Student: How does an antibody grip a surface where acidic and basic side chains crowd together? That is the problem at this site on a MoaD family protein from unclassified Candidatus Bathyarchaeota.

Target: MGEKDTLRVKVRYFTTLRELAGRAEEELVIKEGSTLADLIEEVASKYGKEAREYLYHRGKLERAYQAVYFLINGKNSKVLSGLKTRLRDGDVVAIIPPIGGGELEHGASSSPGKTAL

Starting antibody Fv: VH: DVQLQESGPSLVKPSQTLSLTCSVTGDPDIFSHWSWIRKFPGNRLEYMGYVTFSDLAYYNPSLKSRISITRDTSKNQYYLDLNSVTTEDTATYYCANHSLEYWGQGTLVTVSA VL: DIVLTQSPATLSVTPGNSVSLSCRASQSVYDNLHWYQQKSHESPRLLIKYTSTLESGIPSRFSGSGSGTDFTLSINSVETEDFGMYFCQQSRLPLKTFGGGTKLEIK

A model of the two together, with the target as the first chain:
Amino acid sequence: MGEKDTLRVKVRYFTTLRELAGRAEEELVIKEGSTLADLIEEVASKYGKEAREYLYHRGKLERAYQAVYFLINGKNSKVLSGLKTRLRDGDVVAIIPPIGGGELEHGASSSPGKTAL
Amino acid sequence: DVQLQESGPSLVKPSQTLSLTCSVTGDPDIFSHWSWIRKFPGNRLEYMGYVTFSDLAYYNPSLKSRISITRDTSKNQYYLDLNSVTTEDTATYYCANHSLEYWGQGTLVTVSA
Amino acid sequence: DIVLTQSPATLSVTPGNSVSLSCRASQSVYDNLHWYQQKSHESPRLLIKYTSTLESGIPSRFSGSGSGTDFTLSINSVETEDFGMYFCQQSRLPLKTFGGGTKLEIK
């Protein structure tokens, strides 16, 4: 357990975001009470403009959220509270690229129904 | 592309509340976290805290009982309220984005009787 | 709190010479260490992010190195516009902290 008032979250990266981050996964320390949206901003802030453009379609996370899967402990965030889902200490968040990403077909399980629009 | 501008009073009396506004212009990153930082005389920088897209605020523990950081998304404005100020709160106050890449120009606030 | 200790407090240099500024963290910050320049009457300017990544628009004479608890900002062939304050900052924890600064001044 690190600092009080914080959460430790593991983030898993695939394809483009993995290349931008230079790593397949990492632990981030964020404020207790943070949501999925807050975590996405942590990642975007860390890896700069290209990561931000990947995560925020035309500067709008809601549009990118419709194209990119965010799994929280293996569950699609859309069956939870979406971008407002509160994270808990020890959560694992996988950021899954759009349909057609080759790595998704080998590494991701139970990515139900998300289609590229 | 993002530009930040602090505004508010330059002089505040002890025991009053210091209230500052950060106005953000340029291409909005509506999911950004926004930070407040201050620089004391003598070049010491102190991170004060941030507010998130979802209205969660993180505060420096040394300020926790006195500080409030809030936002108004309709105006692209972010606010700092620091209660019960003393002369030790005299500093230049900056707003910045979450990664502290973009800073406002800063506003000097003097706390003096 | 993660305390960042910068040394030296003041560094006098003749333009054209190279310098190194030190930042030491009280616990590991991994690569989450950033460097800023602040000149008189200006806002801090980000130079180096995540230990060694040069921010866009920053001259290549600036470079960063280190890891964990020990970090260095290097300025190769100091120019007159480089004089001012330099701060390190860590983002490993939500409570971001800054070093006490190094004043770079003309010798």

Tutor: It has to match the charges locally and fit the uncharged patches between them. All structures and outcomes here are computed, and none is measured. H: and L: mark the heavy and light chains, numbered sequentially rather than by an antibody scheme, and target residues have no prefix.

At the start, the heavy chain meets helical D38, E41 and E42. The light chain reaches R23, K46 and the strand residues T6, E27, V29 and I30. Each mutant is compared with the baseline, the best design so far.

Student: What does H:I30T do? The isoleucine, in CDR-H1, only grazes G59.

Tutor: It is predicted to be severely damaging, and the model cannot place the mutant with confidence. So faint a contact does not explain that, though isoleucine may support the loop's shape.

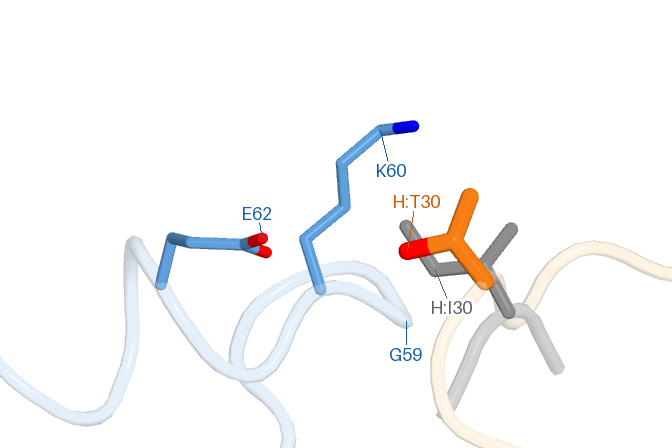
H:I30T near G59, K60 and E62, with the old side chain gray, the new one orange and target residues blue. These views use one predicted model apiece and draw its polar contacts as dashes; only those that persist from model to model count as bonds in the text.

Student: In CDR-L1, the asparagine just brushes K46. What about L:N32H?

Tutor: That replacement is predicted to be very damaging, with no reliable complex emerging. A rigid ring may fit beside the lysine less easily than a small amide.

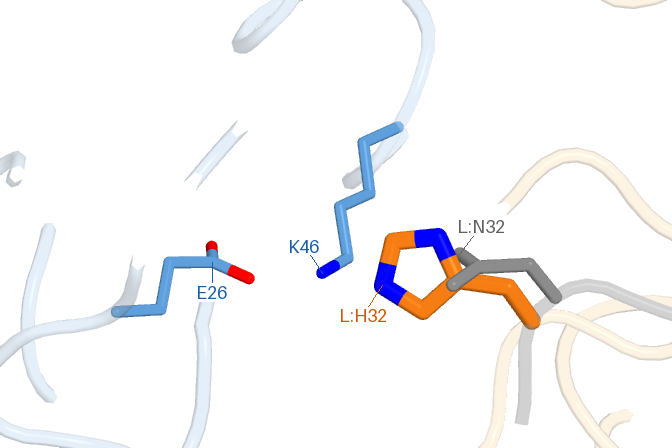
L:N32H with target residues E26 and K46.

Student: H:L56H changes a CDR-H2 leucine that rests against K31, G33 and S34.

Tutor: The prediction is heavy damage, and the binding arrangement becomes uncertain. Leucine probably suits the loop backbone and the lysine's hydrocarbon stem better than a flat, polar ring does.

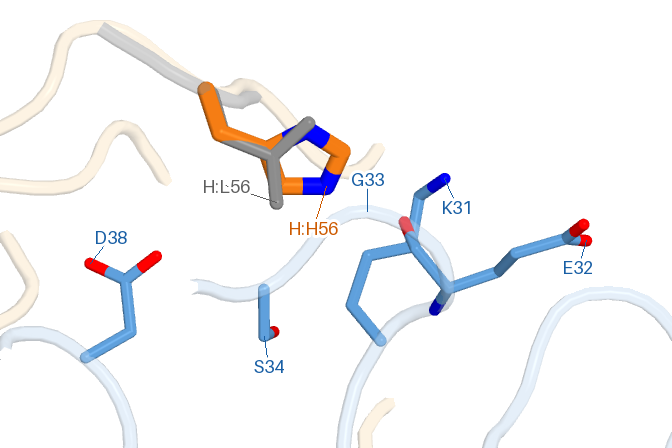
H:L56H laid onto the earlier design's pose, with K31, G33 and S34.

Student: How does L:D31E fare? The CDR-L1 aspartate forms a salt bridge with R23.

Tutor: It is predicted to be tolerated, with no real gain, so the baseline stays. Glutamate pairs with both R23 and K46 but also comes near the negative E26. The added attraction and repulsion may cancel.

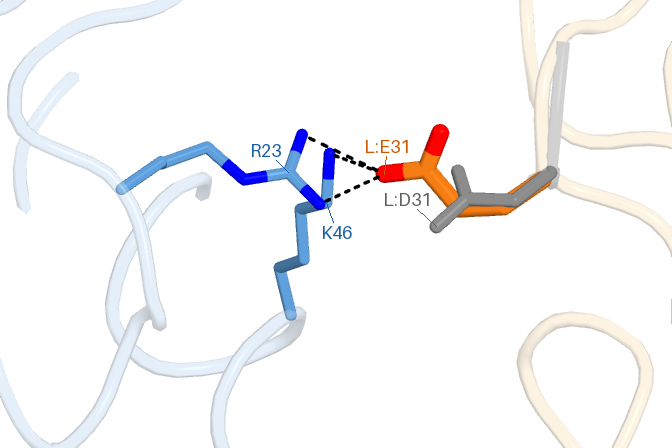
L:D31E with target residues R23 and K46.

Student: And H:S32N, where a CDR-H1 serine lightly touches E41 and R52?

Tutor: The predicted effect is neutral, and we keep serine. Asparagine only skims E41, so it seems to add little and disturb little.

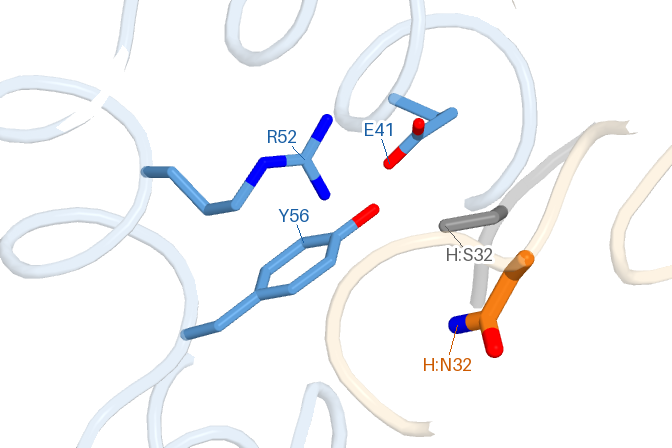
H:S32N with E41, R52 and Y56.

Student: The serine changed by H:S54K, in CDR-H2, hydrogen-bonds to D38. What happens there?

Tutor: Lysine is predicted to be highly damaging, leaving no trustworthy placement. Its charge complements D38, but its length probably cannot be accommodated where a short hydroxyl already reaches.

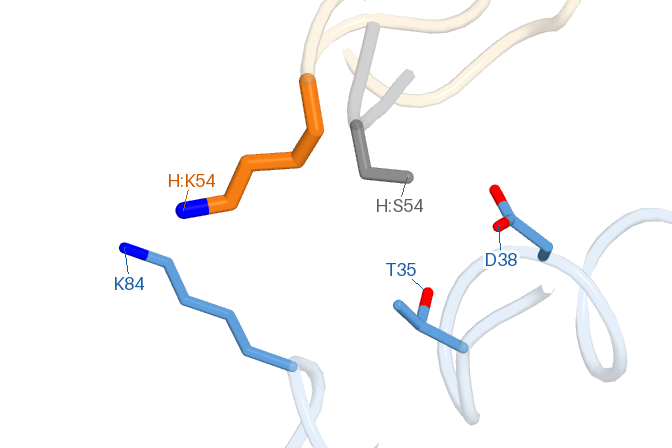
H:S54K laid onto the earlier design's pose, with T35, D38 and K84.

Student: Next door, a phenylalanine packs against A37. What does H:F53Y give?

Tutor: One added hydroxyl is predicted to be severely damaging, and the model no longer settles on a complex. Space against the helix may be too limited for a longer aromatic side chain.

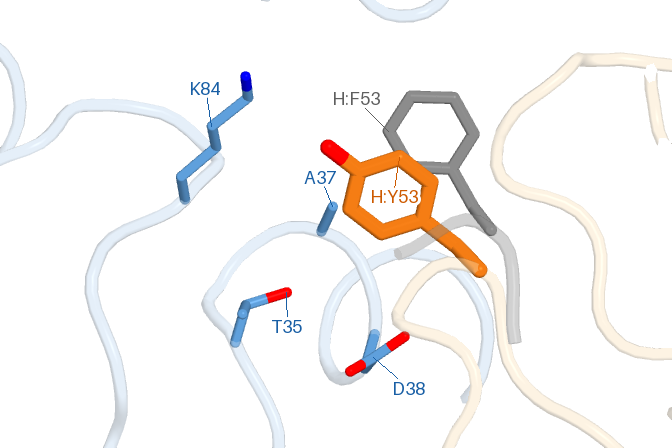
H:F53Y with T35, A37, D38 and K84.

Student: L:Y50Q replaces a CDR-L2 tyrosine lying against K46.

Tutor: This mutant is predicted to be advantageous and becomes the baseline. Glutamine still packs against K46, so that contact alone does not explain the gain. A slimmer, flexible side chain may leave the lysine better placed.

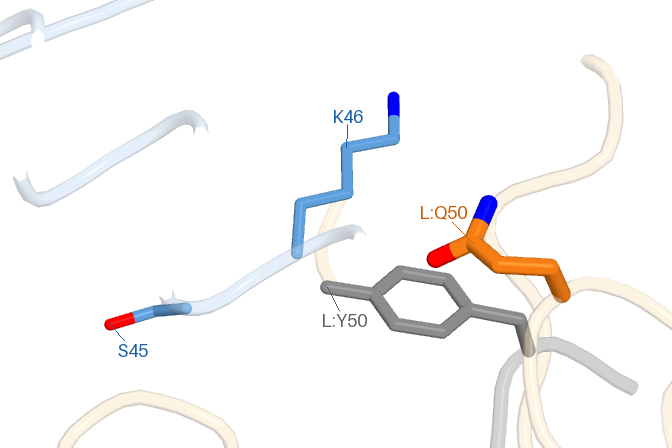
L:Y50Q with target residues S45 and K46.

Student: Back at the aspartate paired with R23, what about L:D31Y?

Tutor: It is predicted to be damaging. Tyrosine packs against R23 and hydrogen-bonds to it, but the salt bridge disappears, as does a hydrogen bond that L:N32 makes to K46 in this baseline. The new contacts apparently do not repay those losses.

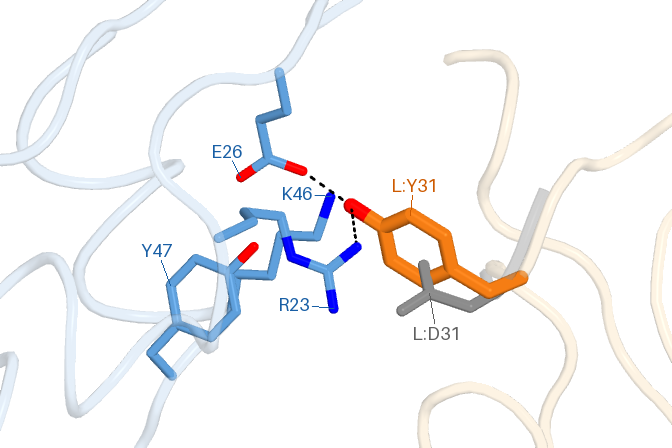
L:D31Y with R23, E26, K46 and Y47.

Student: In CDR-L3, a proline sits against T6, V29 and I30. How does L:P94F do?

Tutor: Severe damage is predicted, with no dependable binding geometry. Proline likely both shapes the loop and fits closely against the strands, while phenylalanine removes that restraint and adds bulk.

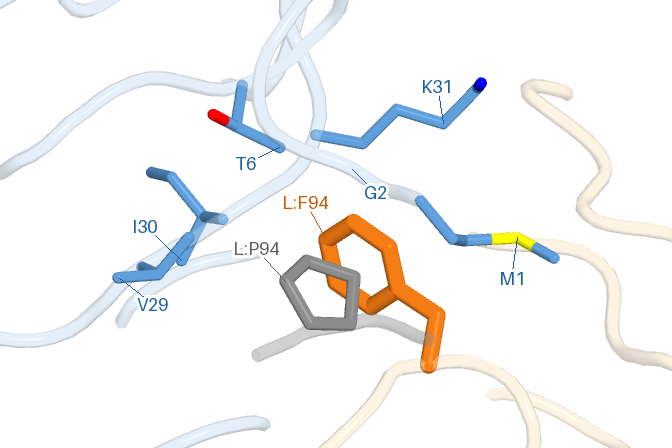
L:P94F with T6, V29, I30 and K31.

Student: And L:L93P, at the adjacent leucine that contacts V29?

Tutor: Proline here is predicted to be very damaging, and the complex cannot be modelled confidently. It may distort the backbone as well as remove leucine's nonpolar packing.

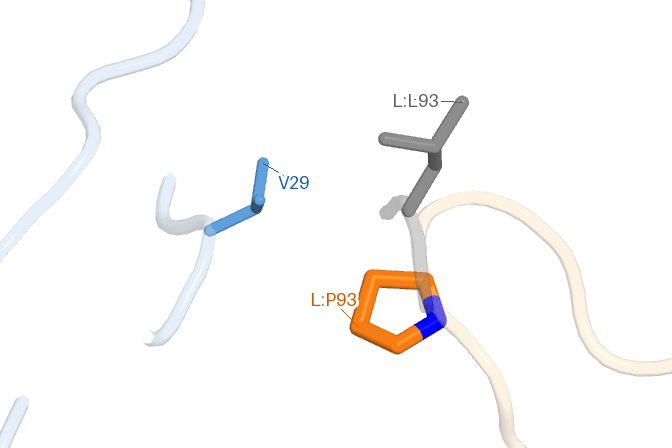
L:L93P with target residue V29.

Student: What does L:D31V do, again at the salt bridge to R23?

Tutor: The replacement is predicted to be strongly damaging. Valine makes no lasting target contact, and the bond from L:N32 to K46 is lost again. The series suggests that R23 is best served by an acid, partly by a hydrogen-bonding side chain, and poorly by a small nonpolar one.

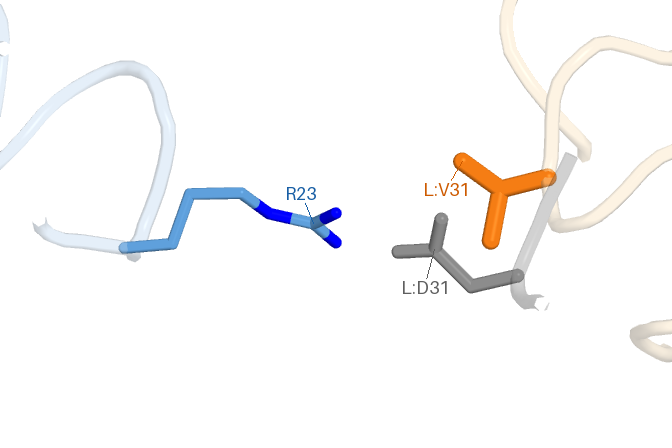
L:D31V with target residue R23.

Student: H:T52S trims a CDR-H2 threonine that, in this baseline, only brushes D38.

Tutor: Losing the methyl group is predicted to be advantageous, so serine joins L:Q50 in the baseline. It too only brushes D38, which leaves the gain unexplained by contacts. Perhaps the hydroxyl can orient more freely.

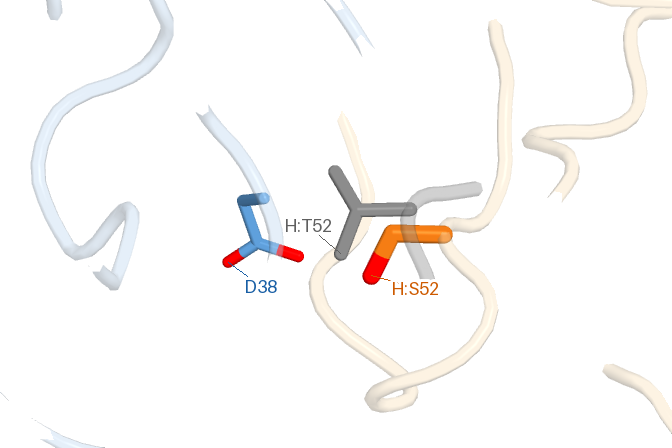
H:T52S with target residue D38.

Student: The neighboring phenylalanine now touches A37, E41 and L61. What about H:F53V?

Tutor: Valine is predicted to be advantageous and is carried forward. It packs against A37, D38 and E41, giving up L61, while H:S54 gains a backbone hydrogen bond to D38. A smaller side chain probably lets the loop settle against the helix, which also fits the tyrosine result.

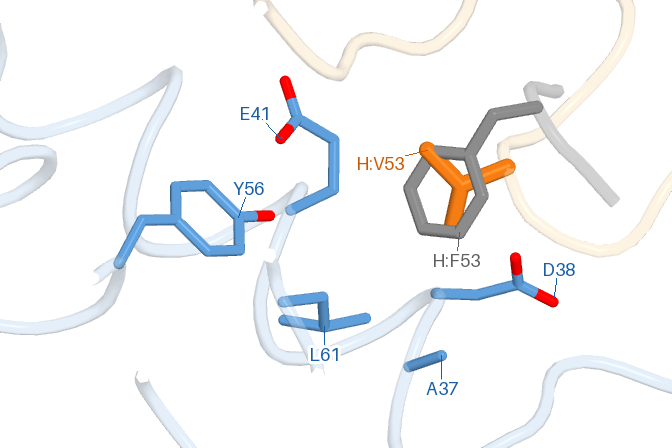
H:F53V with A37, D38, E41, Y56 and L61.

Student: With that serine bonding to D38 through both backbone and side chain, how does H:S54R fare?

Tutor: Arginine is predicted to be severely damaging, and no convincing pose remains. As with lysine, the likely trouble is a long side chain at a close contact, despite the complementary charge.

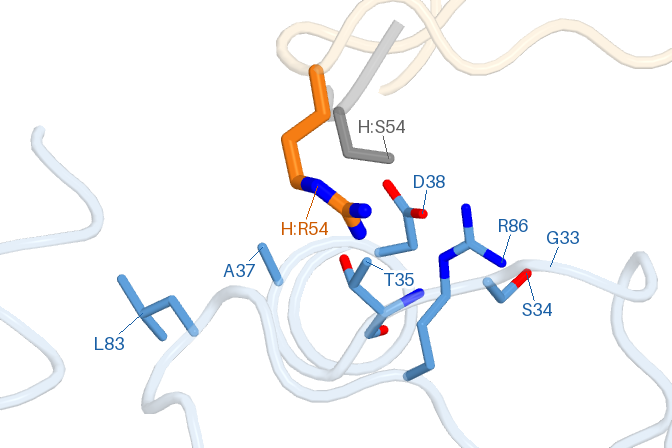
H:S54R laid onto the earlier design's pose, with T35, A37, D38 and R86.

Student: Which design comes out best overall?

Tutor: The one combining L:Y50Q, H:T52S and H:F53V. It is predicted to be far better than the start, with a confidently modelled interface.

Final design: VH: DVQLQESGPSLVKPSQTLSLTCSVTGDPDIFSHWSWIRKFPGNRLEYMGYVSVSDLAYYNPSLKSRISITRDTSKNQYYLDLNSVTTEDTATYYCANHSLEYWGQGTLVTVSA VL: DIVLTQSPATLSVTPGNSVSLSCRASQSVYDNLHWYQQKSHESPRLLIKQTSTLESGIPSRFSGSGSGTDFTLSINSVETEDFGMYFCQQSRLPLKTFGGGTKLEIK

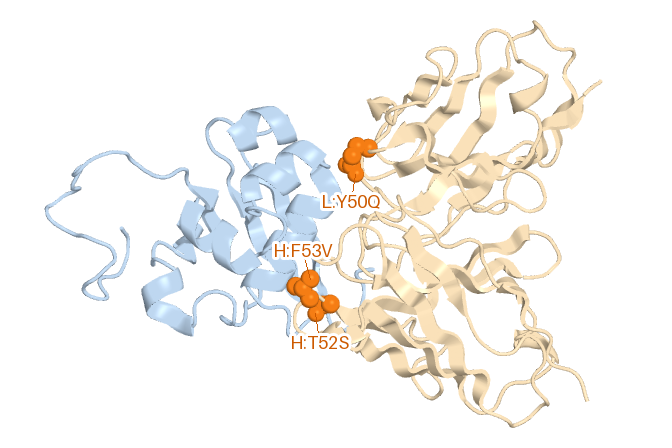
The whole final complex, with the target pale blue, the binder pale orange and side chains that differ from the start as orange spheres.

Student: So what does this target want from a binder?

Tutor: The predictions favor compact side chains against the acidic helix. In the final model, H:S52 and H:S54 hydrogen-bond to D38, with the small, nonpolar H:V53 packed between them. H:S32 bonds to E41 and H:H98 to E42, although the histidine's role is untested.

On the basic side, they favor an acid at L:31 for R23, with L:N32 and L:Q50 around K46. L:R92, also untested, pairs with E27. Nonpolar packing comes from H:L56 against K31, G33 and S34, and from L:L93 and L:P94 around V29. H:I30 is worth keeping despite its slight contact.

They argue against long basic side chains at H:54, tyrosine at H:53, histidine at H:56 or L:32, losing the charge at L:31, and changing the leucine–proline pair in CDR-L3. Around D38 especially, a close fit appears to matter more than an opposite charge.